Designing a nanobody against a Burkholderiales DUF721 domain-containing protein

This site on the DUF721 domain-containing protein from Burkholderiales is mostly polar: arginines, histidines, glutamines and aspartates surround a little leucine and alanine on helices and an adjoining loop. A binder has to cover the hydrophobic surface while replacing the hydrogen bonds that the polar groups would otherwise make with water. All structures and binding effects here are computed, not measured.

Target sequence: MSPARSLSRTYSLEQAAGEAPALAALMDRARRSRHLLEQVLHRIPPGLRPQVQAGPLDDTQWCLLVSNPSAATKLRHLTPLLLQDLSQLDAQVTGIRIKIQSGGR

Starting nanobody (VHH): QVQLVESGGGLVQAGGTLKLSCAASGSLSGLKSMAWYRQAPGKQRELVASIFNDGYTKYADSVKGRFTISKDNAENTLYLRMNSLKPEDTAVYYCKATLRIGLPLVDYWGQGTQVTVSS

Computed backbone of the complex, before any changes:
């Protein structure tokens, strides 16, 4: 577990928000990324879901993190369907990138 | 089937306030989101605000801080409170509901309500 993963355990929320506007923006993008995954989770087969995590979101490019190459291949085949749903929900996501993040979670 | 009926539009002076309503009837099982769109003459329809089944809301940059989307789940009514209205907010405002029915997402649209902001 990285130190950044437990931000609320390290800093008071008031201090983080008042002293680091860039941190507040990053937390908002992380919240949006988790929301996006929730909106399309039903498209992902139950067996694949534990291997997928919400990743970085930069404007309209959304990253999904997977645990291994096999999961990456399976998820990549689903990305057109995920993008179609997100477009229909007007979520302003035009691309999905898949990154493999093994071991370090 | 879902039917959406917008109301609350009208003529208002710049700086004024309006509250739009969208009454939803029919089966709302599988509702993912409801949203307000607008279309000004000669322009493409654009998203104004969305509210999702998990409570997440999203606003177009041009309306942030001025408009508020909300939903009354008991009455199945979507609202848009519009404050500090500007002439550029003049448009027909449409309500959209997006449902997951089986595998496909399905959109339902209302007929629209005119909002006119005079300078």
């Amino acid at each position: 577990m990285s130190p950044a993963r437990s931000l609320s355990r390290t800093y008071s929320l008031e201090q983080a928000a008042g002293e680091a506007p860039a941190l507040a923006a990053l937390m908002d993008r992380a919240r949006r990324s988790r929301h996006l995954l929730e909106q399309v989770l039903h498209r992902i087969p139950p067996g694949l879901r534990p291997q997928v995590q919400a990743g970085p979101l930069d404007d309209t490019q959304w990253c999904l993190l997977v645990s291994n190459p096999s999961a990456a291949t399976k998820l990549r085949h689903l990305t057109p369907l995920l993008l179609q749903d997100l477009s229909q929900l007007d979520a302003q996501v035009t691309g999905i990138r898949i990154k493999i993040q093994s071991g370090g979670r | 089937q879902v039917q959406l009926v917008e109301s609350g539009g009208g003529l208002v002076q710049a700086g004024g306030t309006l509250k739009l309503s969208c009454a939803a009837s029919g089966s709302l099982s599988g509702l993912k989101s409801m949203a307000w769109y607008r279309q000004a003459p000669g322009k493409q329809r654009e998203l104004v605000a969305s509210i999702f089944n998990d409570g997440y809301t999203k606003y177009a940059d041009s309306v942030k801080g001025r408009f508020t989307i909300s939903k009354d789940n008991a009455e199945n009514t979507l609202y848009l409170r519009m404050n500090s209205l500007k002439p550029e907010d003049t448009a027909v405002y449409y309500c959209k509901a997006t449902l997951r029915i089986g595998l496909p997402l399905v959109d339902y649209w209302g007929q629209g309500t005119q909002v006119t902001v005079s300078s």

Numbering is sequential along each chain, with no antibody scheme. Each step is compared with the working design, the best one so far.

1. Introducing S33D+F52W+T98W+L105Q is predicted to lower binding sharply. All the original residues touch target Leu89, Ser33 only lightly, and the variant has no reliable pose. Bulky rings and polar groups may suit that hydrophobic spot poorly, but no single substitution can be blamed.

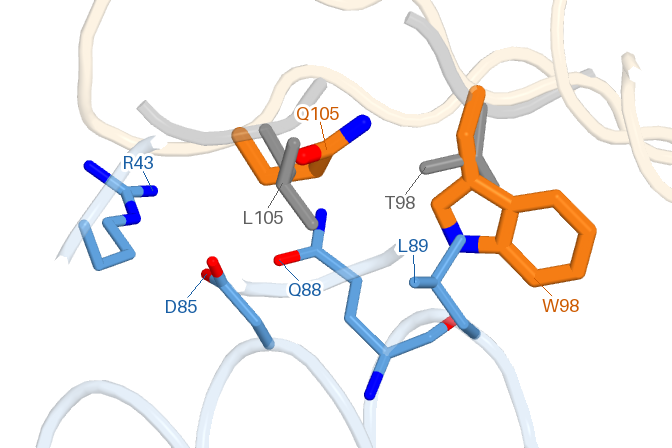
L105Q and T98W laid onto the earlier pose near target Asp85, Gln88 and Leu89, with old side chains gray, new ones orange and target residues blue. Throughout, dashed lines are the polar contacts of just the one model drawn; the text goes by what most predictions agree on, which may be fewer bonds.

2. With Y56F, the modelled complex stays about as stable as before. Either CDR2 ring rests against target Arg31, Arg32 and His35, so the hydroxyl seems to add little. The working design keeps Tyr56.

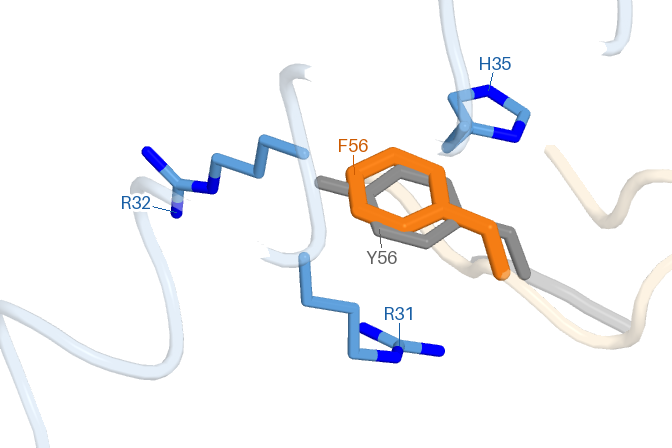
Y56F beside target Arg31, Arg32 and His35.

3. D54Q is a large loss for predicted binding. Asp54 in CDR2 hydrogen-bonds to target His35 and Gln39, whereas the glutamine variant cannot be placed with confidence. The longer, neutral side chain may disrupt those bonds in this pose.

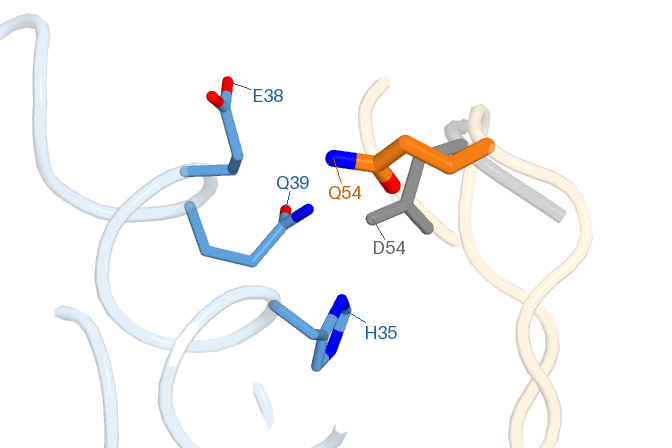
D54Q laid onto the earlier pose near target His35, Glu38 and Gln39.

4. For L28I+K32R+V106N, computed binding is lower. Arg32 in CDR1 still bonds to target Gln39, binder position 28 has no lasting contact either way, and position 106 loses a light touch on target Gln88. The pose shifts, costing binder Leu47, Asp54 and Lys58 interactions with target Asp90, Gln39 and Gln92, respectively, which may explain the drop.

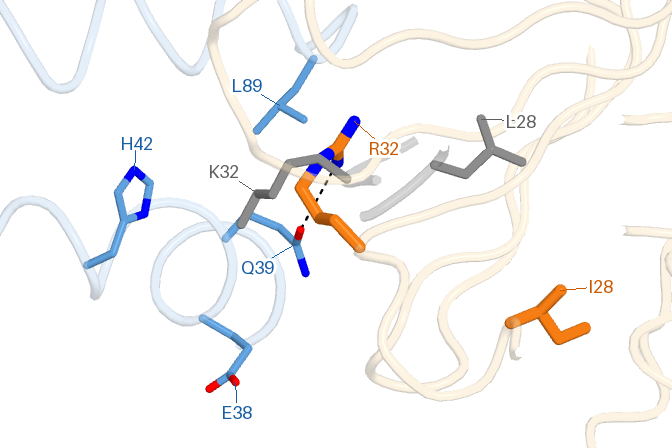
K32R and L28I with target Gln39, His42 and Leu89.

5. Introducing F52L is expected to raise binding, and it is carried forward. The CDR2 phenylalanine lies against target His35, Gln39 and Leu89, while leucine only grazes that area. The smaller side chain may let its neighbors settle closer: binder Ser33 and Ser50 now hydrogen-bond to the backbone of target Leu89 and Asp90, although bonds to target Gln39 are lost.

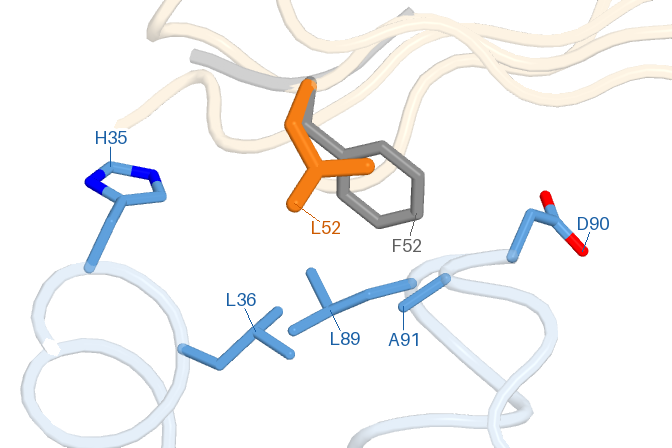
F52L, with the old binder laid onto the new pose, near target His35, Leu36, Leu89 and Ala91.

6. With N53S, the predicted complex holds much as before. The CDR2 serine keeps asparagine's hydrogen bond to target His35 and also reaches Gln39, without clear benefit. Asn53 stays in the working design.

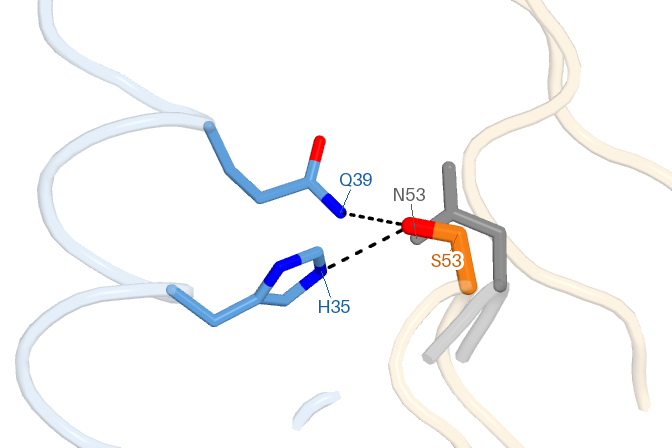
N53S beside target His35 and Gln39.

7. T57E+K58N+D107S is a gain for predicted binding and joins the working design. In CDR2, position 58 trades a salt bridge with target Asp59 for a hydrogen bond to the backbone of target Asp90, while Glu57 makes no stable contact. In CDR3, Ser107 preserves the bond to target Gln88, which binder Thr98 now also touches. A closer fit around the target loop is plausible, though the contributions cannot be separated.

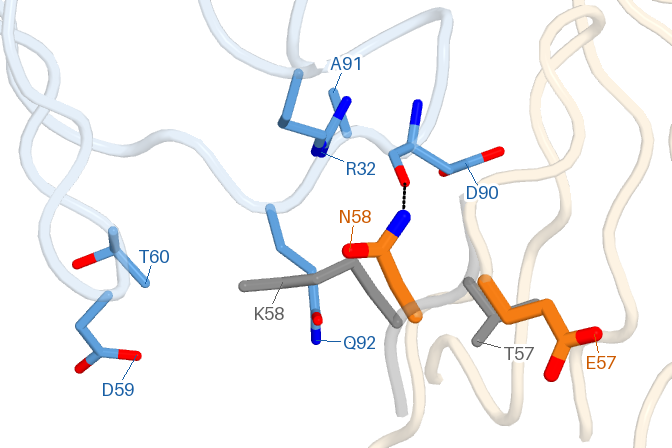
K58N and T57E near target Arg32, Asp59, Asp90 and Gln92.

8. For L52M+R100M+S107T, modelled binding is lower. Binder Met52 touches more of the target than leucine does, adding His35, Gln39 and Leu89. In CDR3, Met100 stays against target His42 and Thr107 still bonds to target Gln88. The contacts do not explain the loss.

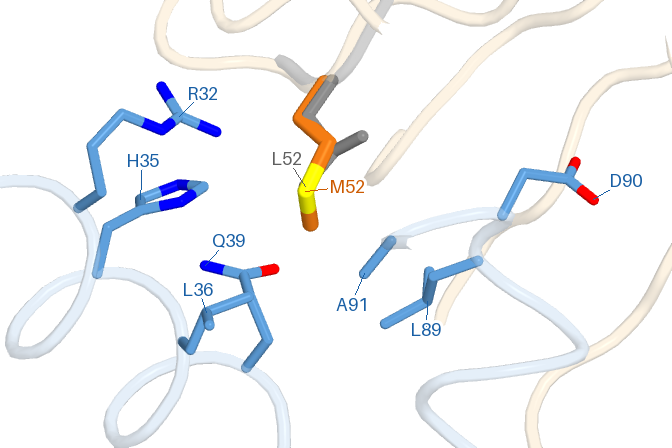
L52M among target His35, Gln39, Leu89 and Ala91.

9. Introducing L99R is predicted to leave binding about the same, and it is not kept. Neither side chain at this CDR3 position holds on to the target, so the change may matter little, although binder Arg100 now sits near the like-charged target Arg43.

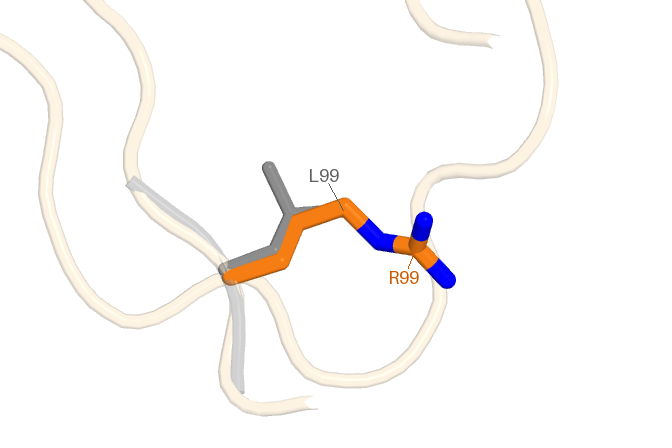
L99R, with no target residue close enough to draw.

10. With D54I, the computed complex is about as strong as before, so Asp54 stays. Isoleucine gives up a salt bridge to target Arg31 and contact with His35. Binder Asn53 and Tyr56 gain packing on that helix, which may compensate. An acid at position 54 thus appears dispensable in this background.

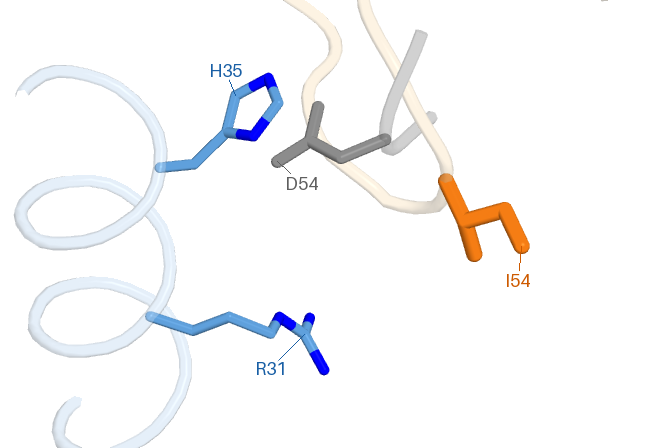
D54I beside target Arg31 and His35.

11. N53S+D54E+L99R+P104G is a gain for computed binding and is carried forward. Binder Ser53 bonds to target Gln39 in place of His35, and Glu54 touches that histidine but lacks the salt bridge. Binder Tyr56 gains packing on target Arg31 and His35, and the binder backbone at Glu57 bonds to target Arg32. In CDR3, Arg99 makes no lasting contact and Gly104 just brushes target Arg43. N53S and L99R were each neutral alone in earlier steps, so the benefit probably comes from the other substitutions or the combination.

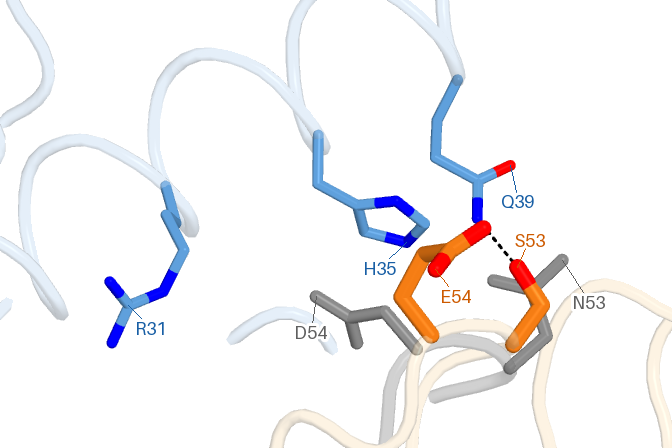
D54E and N53S near target Arg31, His35 and Gln39.

12. For L52R+S53T+S107K, predicted binding is far lower. Binder Arg52 brings positive charge close to target Arg32, while binder Thr53 and Lys107 lose the serines' hydrogen bonds to target Gln39 and Gln88. The backbone of binder Leu105 also lets go of Gln88. Repulsion and lost bonds probably both contribute.

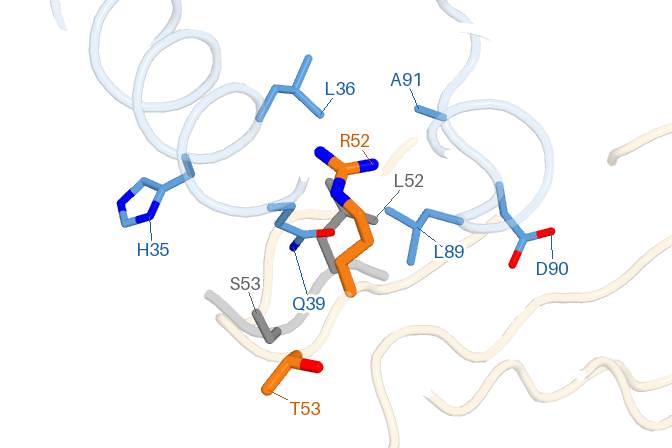
L52R and S53T near target His35, Gln39 and Leu89.

13. Introducing G30S+E54N+N58G+L103P is expected to lower binding. Binder Ser30 makes no stable contact, Asn54 adds a bond to target His35, and Pro103 retains the backbone bond to target Arg43. The visible loss is at binder position 58, where glycine hardly reaches target Gln92, though that cause is not isolated.

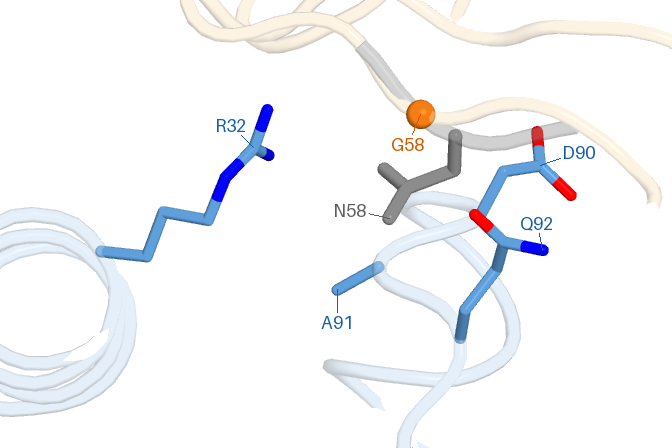
N58G near target Asp90, Ala91 and Gln92.

14. Owing to Y59S+T98S+R100S+G104E, the modelled complex weakens greatly. Binder Ser59 keeps its backbone bond to target Gln92, but shortening CDR3 residues 98 and 100 removes their contacts with target Leu89 and His42. Binder Glu104 forms a salt bridge with target Arg43 as Leu103 loses its backbone bond there. The new charge pair apparently cannot repay these losses.

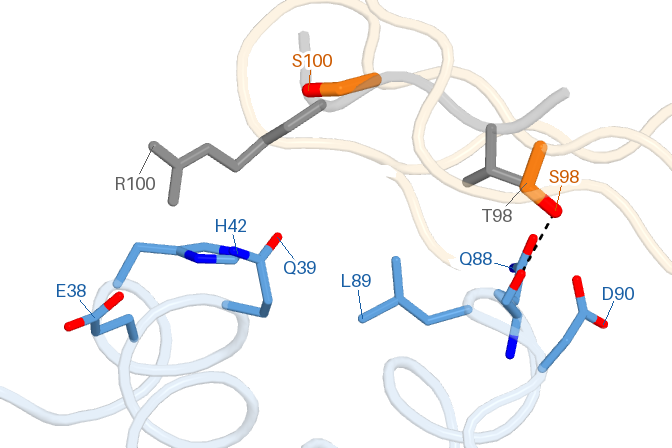
T98S and R100S near target His42, Gln88 and Leu89.

15. K32H+S53G+E57Y+L105H is a large loss for predicted binding. Binder His32 only skims target Leu89, and Gly53 loses the bond to target Gln39. Binder Tyr57 keeps the backbone bond to target Arg32, while His105 puts a polar ring where leucine covered target Leu89. Poorer hydrophobic cover and the missing serine hydroxyl are plausible causes.

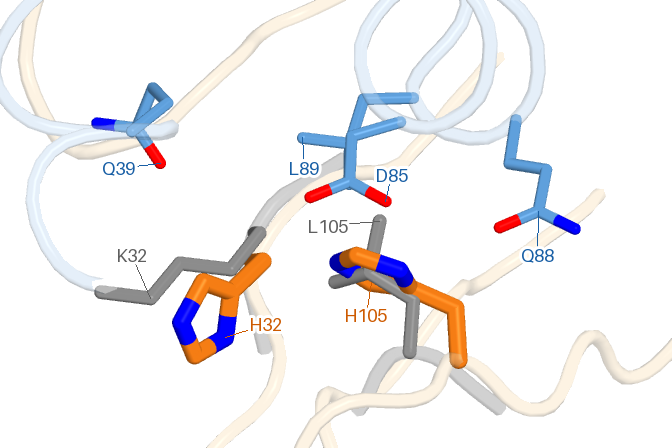
L105H and K32H near target Gln39, Asp85, Gln88 and Leu89.

16. For L105F, computed binding is steady, and Leu105 stays. Phenylalanine preserves the contacts with target Asp85, Gln88 and Leu89 and extends to His42, while binder Thr98 shifts its packing from target Leu89 to Gln88. This CDR3 position seems to accept a larger hydrophobe without profiting from it.

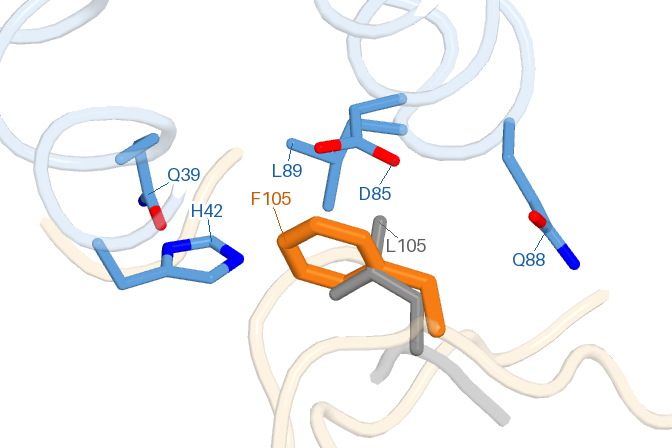
L105F near target His42, Asp85, Gln88 and Leu89.

The best design overall comes from step 11 and carries F52L+N53S+D54E+T57E+K58N+L99R+P104G+D107S. Its predicted binding is far better than that of the starting nanobody, and its interface is modelled with confidence.

Final sequence: QVQLVESGGGLVQAGGTLKLSCAASGSLSGLKSMAWYRQAPGKQRELVASILSEGYENYADSVKGRFTISKDNAENTLYLRMNSLKPEDTAVYYCKATRRIGLGLVSYWGQGTQVTVSS

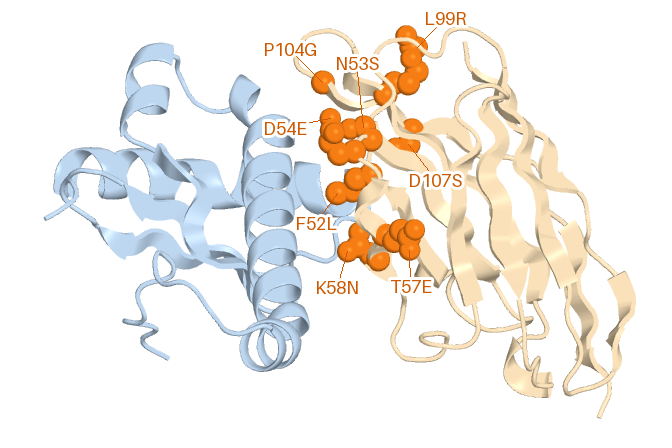
The whole final complex, with the target pale blue, the binder pale orange and side chains that differ from the start as orange spheres.

The predictions favor a binder that surrounds target Gln88, Leu89 and Asp90. Binder Lys32, Ser33, Thr98 and Leu105 cover the leucine, and phenylalanine serves equally well at 105. Binder Tyr37, Ser50 and Lys96 supply polar partners for the aspartate and its backbone, while Ser107 and the Leu105 backbone bond to the glutamine. Nearby, binder Asn58 rests on target Gln92.

Along the target helix running from Arg31 to Arg43, the favored binder has leucine rather than phenylalanine at 52, the only gain traced to a single substitution. It also has a small hydrogen-bonding residue at 53, an aromatic ring at 56 and Arg100 against target His42. Binder position 54 depends on context: glutamine fares badly at the start, isoleucine is tolerated later, and the final design has glutamate.

The predictions argue against bulk or positive charge at binder position 52, polar residues at 105, and trimming away the contacting side chains at 53, 58, 98 and 100. These warnings rest largely on combined substitutions, so each is tentative. Extra contacts or a new salt bridge do not by themselves ensure better predicted binding at this site.